# Substitutions in an antibody Fv modelled against MATA-HMG

Target, MATA-HMG: MSIVQEVEMLRQEIANGPPLFPPPNDNAEELSKQFKRKNTRSKKLVNCRMLVCYFIRNQTQQTYRKYVINKVAGELWRTTTRNNKLAYKNLCNQINSIINQ

Starting Fv, numbered sequentially along each chain: VH: QVQLQQSGPRLVRPSQTLSLTCAISGDSITSDNKKWSWIRQSPSRGLEWLGRTEYYGVFLNDYAVSVKSRITVNPDTSRNQFTLQLNSVTPEDTALYYCARRYLDDDIDAIDYWGQGTLVTVSS VL: QSALTQPASVSGSPGQSITISCTGTSSDIGNGDTVSWYQQHPDKAPKVLLYDADKRPSGVSSRFSGSKSGNTASLTISGLQAEDQADYHCSSYVGRSGYVFGGGTKLTVL

All structures and binding outcomes here are computational predictions, and none is an experimental measurement.

## 1. Heavy-chain Y56→H + L104→W

Judged against the starting baseline, heavy-chain Y56→H + L104→W confers greatly diminished predicted binding and is discarded. In the baseline, Y56 in CDR-H2 rests against target Y67, N70 and K71, while L104 in CDR-H3 lies against target R78. The variant has no reliably modelled binding position. Histidine may cover too little of the first patch, or tryptophan may crowd the second, but their effects cannot be separated.

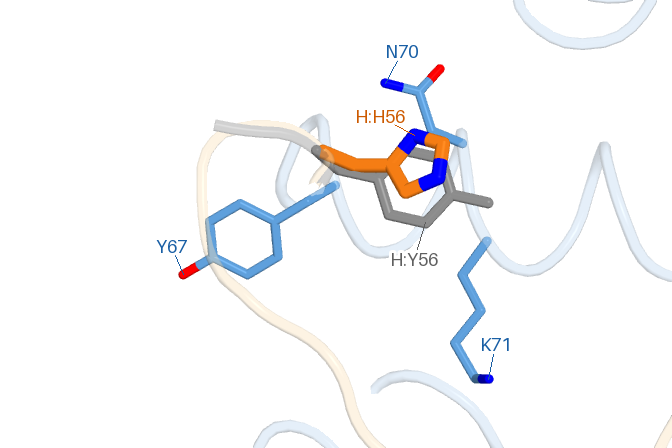
Heavy-chain Y56→H overlaid on the baseline pose beside target Y67, N70 and K71, with the old side chain gray, the new one orange and target residues blue. In every panel, a dashed line is a polar contact in that particular model; the text follows the consensus of the predictions, so the two can differ.

## 2. Heavy-chain K35→L + light-chain A53→V

Variant heavy-chain K35→L + light-chain A53→V is predicted to be affinity-enhancing and becomes the baseline. K35 in CDR-H1 holds a positive charge near target R78, whereas the neutral leucine only grazes that arginine. In CDR-L2, A53 has no consistent target contact, and valine just reaches target R82. Relief of charge repulsion is a plausible explanation, although neither substitution is tested alone.

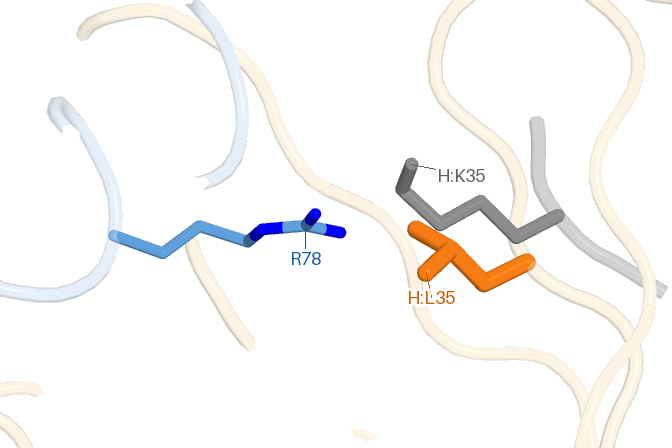
Heavy-chain K35→L beside target R78.

## 3. Heavy-chain L60→D

Relative to the baseline, heavy-chain L60→D is expected to be strongly detrimental to binding and is rejected. L60 in CDR-H2 packs against target I3 and K71; with aspartate, the Fv cannot be placed on the target with confidence. Although an acid might seem a good partner for lysine, this site probably depends on nonpolar contact with the isoleucine and the hydrocarbon stem of the lysine.

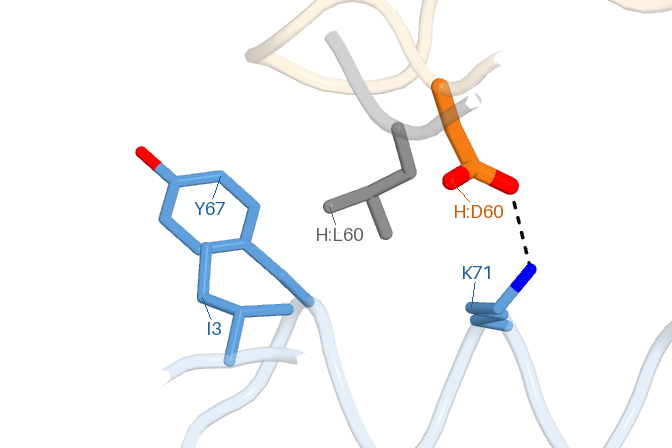
Heavy-chain L60→D with target I3, Y67 and K71.

## 4. Light-chain G95→L

Light-chain G95→L confers essentially no change in predicted binding, so the baseline stands. Glycine in CDR-L3 only brushes target T79, while leucine packs against both E75 and T79. However, light-chain Y93 loses its hydrogen bond to target R78. The added packing and the lost bond may roughly cancel.

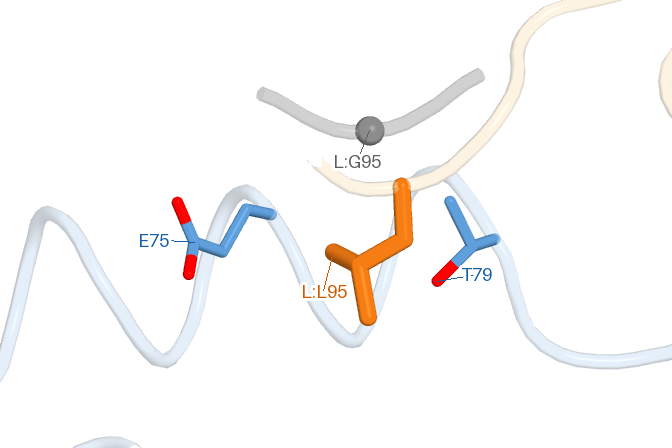
Light-chain G95→L beside target E75 and T79.

## 5. Heavy-chain Y56→W + L60→N

Variant heavy-chain Y56→W + L60→N is predicted to be sharply affinity-lowering and is not retained. The original CDR-H2 residues together cover target I3, Y67, N70 and K71, and the variant yields no dependable complex. Asparagine resembles the aspartate of step 3 without its charge, which is consistent with a need for a nonpolar residue at position 60. The bulkier tryptophan could also be responsible.

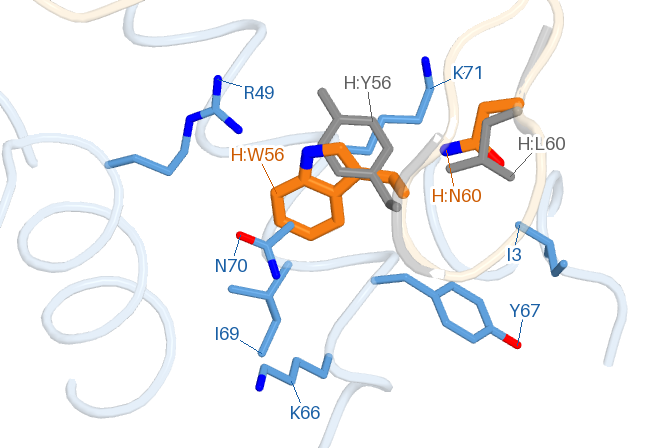
Heavy-chain Y56→W + L60→N overlaid on the baseline pose, with target I3, R49, K66, Y67, I69, N70 and K71.

## 6. Heavy-chain D109→W + light-chain K55→R

Heavy-chain D109→W + light-chain K55→R is expected to be highly detrimental to binding, and the baseline is kept. D109 in CDR-H3 lightly contacts target R78, and K55 in CDR-L2 lies near the similarly charged target K89. The variant's binding geometry is uncertain. Tryptophan replaces an acid with a large ring beside a target arginine, while K55→R leaves the positive charge in place. Either substitution could contribute to the loss.

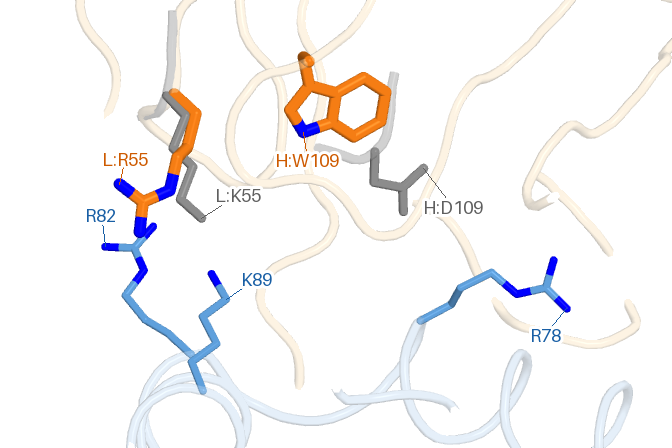
Heavy-chain D109→W + light-chain K55→R overlaid on the baseline pose, with target R78, R82 and K89.

## 7. Heavy-chain D107→Q

Judged against the baseline, heavy-chain D107→Q confers much weaker predicted binding and is discarded. D107 in CDR-H3 forms a salt bridge with target K89, and no trustworthy bound arrangement emerges with glutamine. Glutamine can hydrogen-bond but is longer and uncharged, suggesting that polarity alone cannot replace this charge pair.

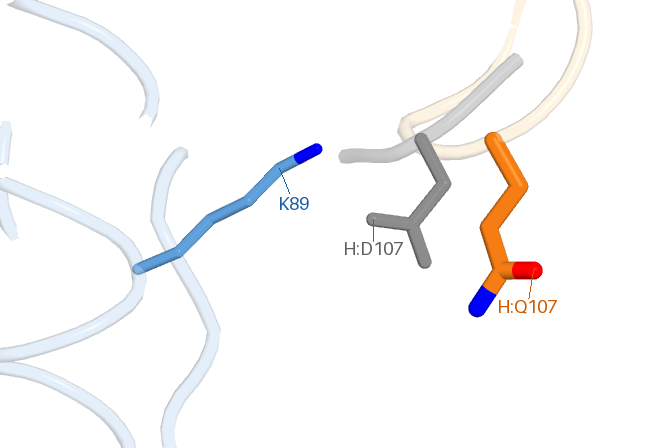
Heavy-chain D107→Q beside target K89.

## 8. Heavy-chain D107→Y + light-chain D33→Q

Variant heavy-chain D107→Y + light-chain D33→Q is computed to be strongly affinity-lowering and is rejected. In the baseline, D107 pairs with target K89, while D33 in CDR-L1 packs against target R82 and hydrogen-bonds to its backbone. Without these acids, the complex is not reliably modelled. Given step 7, losing D107 may be sufficient, so the importance of D33 remains unresolved.

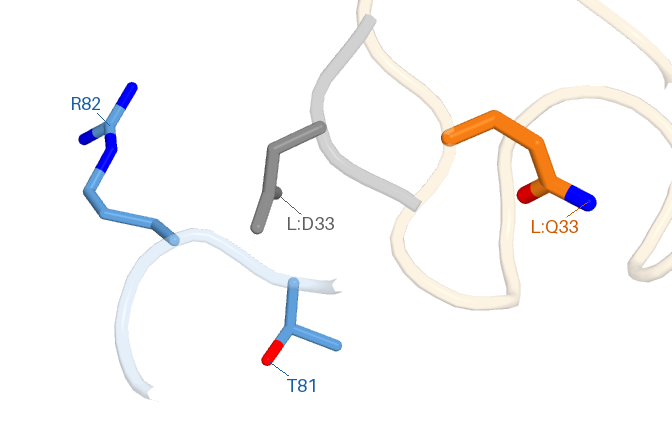
Light-chain D33→Q overlaid on the baseline pose beside target T81 and R82.

## 9. Heavy-chain D105→G

Relative to the baseline, heavy-chain D105→G is expected to be severely detrimental to binding and is dropped. D105 in CDR-H3 makes only glancing contact with target W77, yet the glycine variant has no well-defined placement. That contact does not explain so large a loss. Glycine may loosen the loop that presents heavy-chain D106 and D107, or the missing charge may matter at longer range.

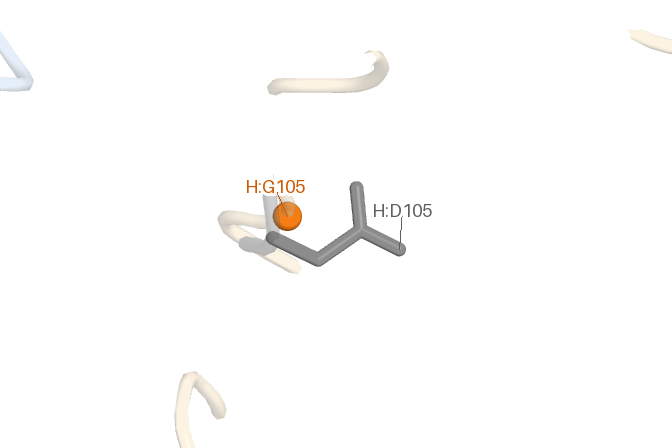
Heavy-chain D105→G, with no target residue near enough to be drawn.

## 10. Light-chain R96→Y

Light-chain R96→Y confers greatly improved predicted binding and enters the baseline. R96 in CDR-L3 forms a salt bridge with target E8 but also presses against the positively charged target R11. Tyrosine gives up the bridge, keeps the R11 packing and adds packing against target E75. Elsewhere, heavy-chain R102 no longer sits close to target R78, and light-chain Y93 loses its hydrogen bond to that arginine. Reduced repulsion and the broad aromatic surface apparently outweigh the lost polar contacts.

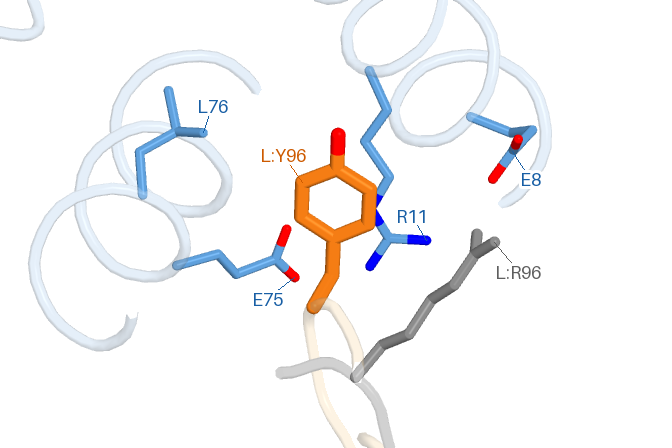
Light-chain R96→Y with target E8, R11, E75 and L76.

## 11. Heavy-chain L35→V + light-chain S97→T

Variant heavy-chain L35→V + light-chain S97→T is predicted to be affinity-preserving and is not carried forward. Valine, like leucine, only skims target R78. In CDR-L3, threonine keeps the marginal contacts that serine makes with target R11 and E75. Both positions seem to tolerate conservative changes, presumably because they contribute little packing.

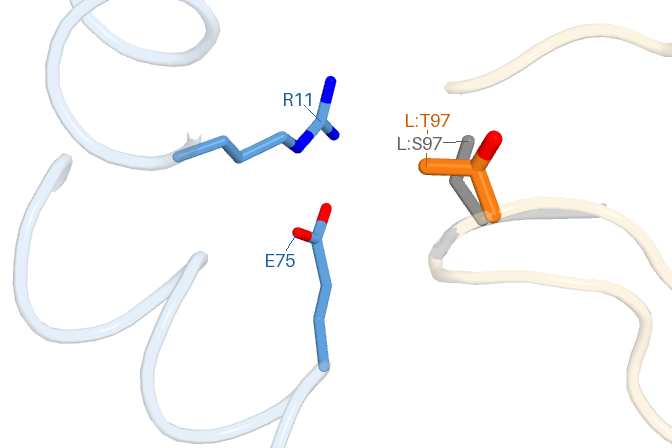
Light-chain S97→T beside target R11 and E75.

## 12. Heavy-chain E54→D

Heavy-chain E54→D is expected to be strongly detrimental to binding and is rejected. In the current baseline, E54 in CDR-H2 forms a salt bridge with target R78. Aspartate loses this bridge and only grazes target K71. Like charges also approach each other, with heavy-chain R52 near target K71 and heavy-chain R102 near target R78. Being one methylene shorter, aspartate probably cannot deliver its charge to where it offsets this positive cluster.

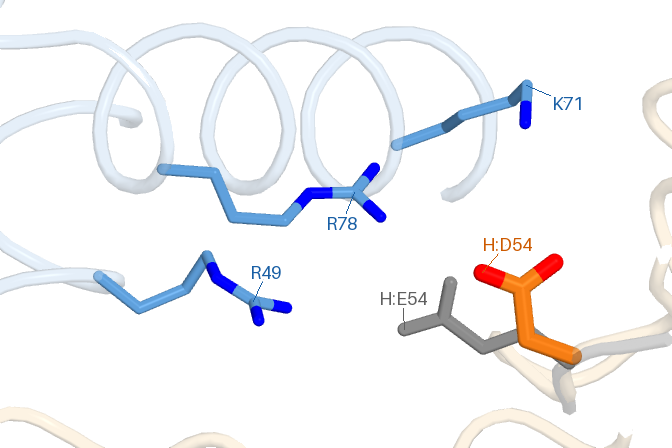
Heavy-chain E54→D with target R49, K71 and R78.

## 13. Heavy-chain E54→D + light-chain K55→I

Judged against the baseline, heavy-chain E54→D + light-chain K55→I confers diminished predicted binding and is discarded. Aspartate again trades the bridge to target R78 for faint contact with K71. Isoleucine removes the positive charge near target K89 and makes no persistent contact itself. The loss is smaller than in step 12, suggesting partial compensation by K55→I, although it is not tested alone.

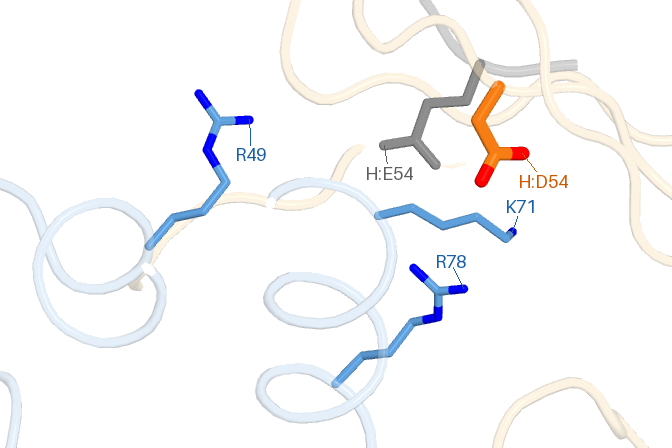
Heavy-chain E54→D in the double variant, with target R49, K71 and R78.

## 14. Heavy-chain R102→E + light-chain G95→L

Variant heavy-chain R102→E + light-chain G95→L is predicted to be affinity-enhancing, and both substitutions join the baseline. R102 in CDR-H3 has no stable target contact, whereas glutamate forms a salt bridge with target R78. That arginine also gains a bridge to heavy-chain D109 and a hydrogen bond to light-chain Y99, while losing its bridge to heavy-chain E54. Leucine extends glycine's slight contact with target T79 into packing across E75, L76 and T79.

Because G95→L is neutral in step 4, the charge reversal is a plausible source of the gain. The baseline has changed since then, however, so neither substitution can be credited alone.

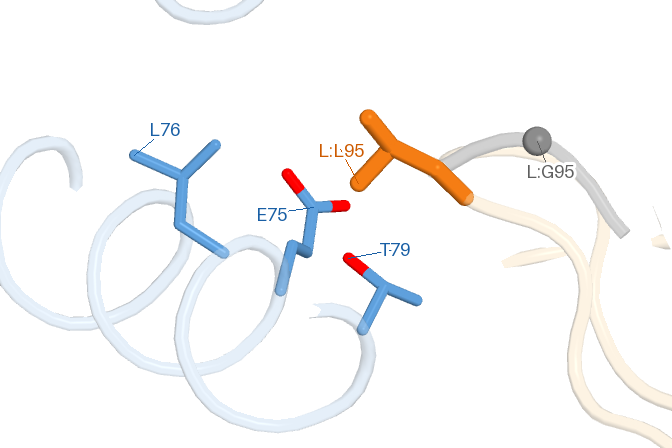
Light-chain G95→L with target E75, L76 and T79.

## 15. Light-chain N31→S + V53→L

Light-chain N31→S + V53→L is expected to be neutral for binding, leaving the baseline unchanged. N31 in CDR-L1 just reaches T81 in a target loop, and serine loses this contact. Leucine at position 53 touches target R82 as lightly as valine does. Neither position appears to bear much of the interaction.

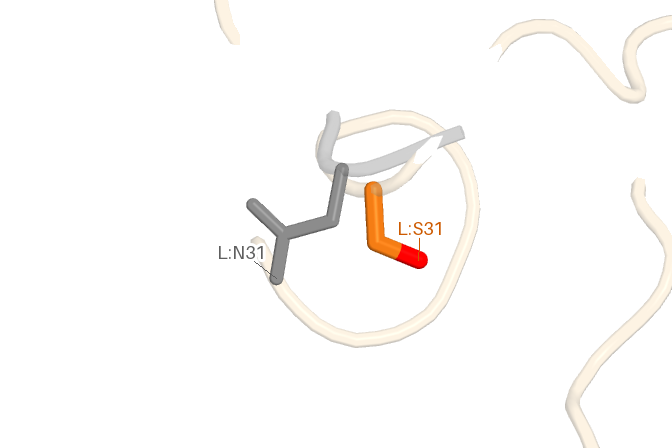
Light-chain N31→S, with no target residue near enough to be drawn.

## 16. Heavy-chain V58→I

Judged against the baseline, heavy-chain V58→I confers no appreciable change in predicted binding and is not adopted. V58 in CDR-H2 rests on target Y67; isoleucine keeps that contact and also reaches target I3. The site evidently has room for another carbon, but the extra contact brings no clear benefit.

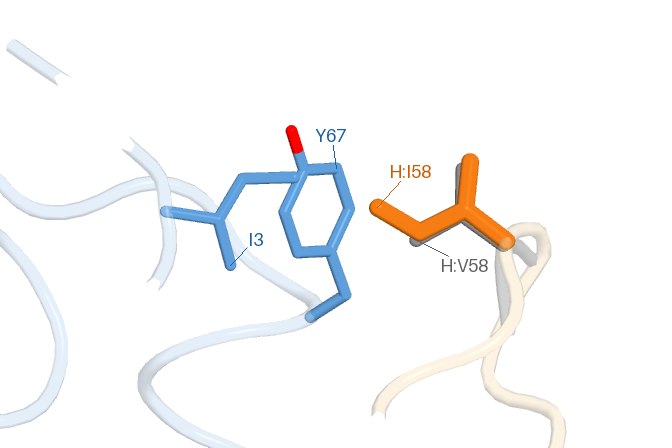
Heavy-chain V58→I beside target I3 and Y67.

## 17. Light-chain D54→S

Variant light-chain D54→S is computed to be affinity-preserving, and the baseline keeps aspartate. The salt bridge from this CDR-L2 position to target R82 becomes a hydrogen bond. A neutral polar partner seems sufficient here, perhaps because light-chain D33 and D52 also engage the same arginine.

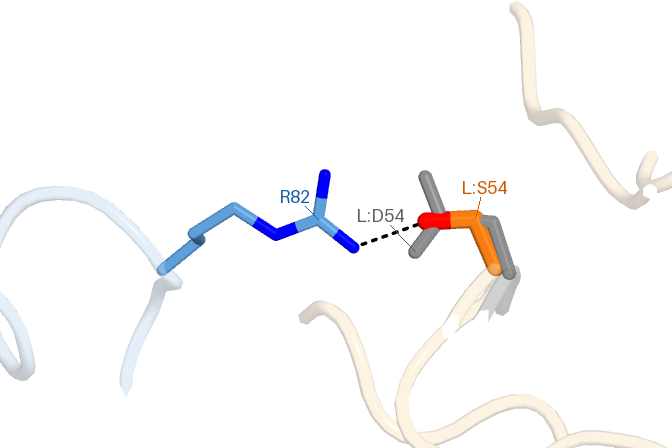
Light-chain D54→S beside target R82.

## 18. Heavy-chain R52→N + light-chain L95→K

Relative to the baseline, heavy-chain R52→N + light-chain L95→K is expected to be neutral for binding and is not retained. Asparagine removes a CDR-H2 positive charge near target R78 and makes no lasting contact. Lysine keeps the packing against target T79 but loses that against E75 and L76. Meanwhile, heavy-chain E54 gains a salt bridge with target R49, heavy-chain Y56 exchanges packing against target K71 for R49, and light-chain Y99 settles against target R78. These gains and losses may balance.

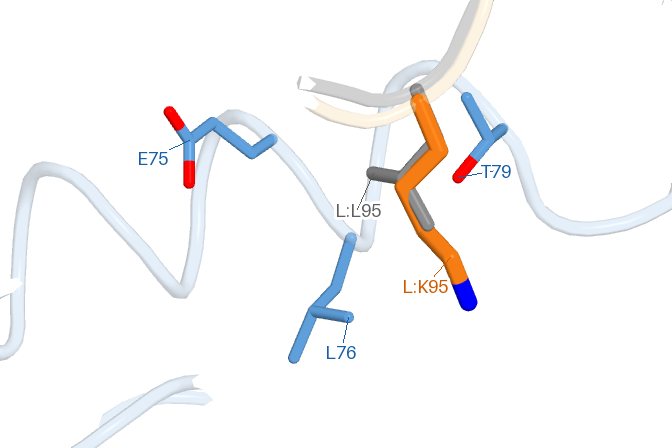
Light-chain L95→K with target E75, L76 and T79.

## Best design and predicted preferences

The best design is the baseline from step 14, with far better predicted binding than the start and a confidently modelled interface. It carries heavy-chain K35→L + R102→E and light-chain A53→V + G95→L + R96→Y.

Final Fv: VH: QVQLQQSGPRLVRPSQTLSLTCAISGDSITSDNKLWSWIRQSPSRGLEWLGRTEYYGVFLNDYAVSVKSRITVNPDTSRNQFTLQLNSVTPEDTALYYCAREYLDDDIDAIDYWGQGTLVTVSS VL: QSALTQPASVSGSPGQSITISCTGTSSDIGNGDTVSWYQQHPDKAPKVLLYDVDKRPSGVSSRFSGSKSGNTASLTISGLQAEDQADYHCSSYVLYSGYVFGGGTKLTVL

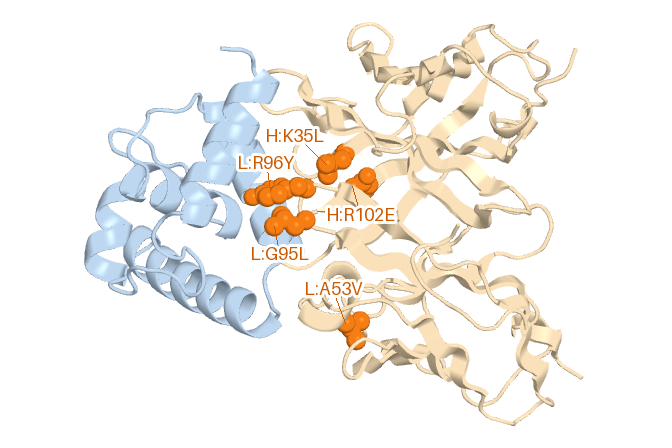
The whole final complex, with the target pale blue, the binder pale orange and side chains that differ from the start as orange spheres.

The predictions favor a binder that presents acidic or neutral side chains to the target's basic helical surface. Target R78 is central, held by heavy-chain E102 and D109, hydrogen-bonded to light-chain Y99, and flanked by heavy-chain L104 and light-chain Y93. Aspartate is favored at heavy-chain 107, opposite target K89, and at heavy-chain 105, whose backbone hydrogen-bonds to target W77 in the final complex. Target R82 appears less demanding, accepting aspartate or serine at light-chain 54.

Around these polar contacts, the predictions favor aromatic and aliphatic packing: tyrosine at light-chain 96 against target R11 and E75, leucine at heavy-chain 60 against target I3 and K71, and valine or isoleucine at heavy-chain 58. Heavy-chain Y56 is best kept against target Y67, though it is varied only in combination.

The models argue against placing positive charges beside target R11 or R78, putting a short polar residue at heavy-chain 60, removing the tested CDR-H3 acids, or shortening an acid that bridges to target R78. Added contact alone does not reliably help, whereas every predicted improvement includes the replacement of a lysine or arginine on the binder.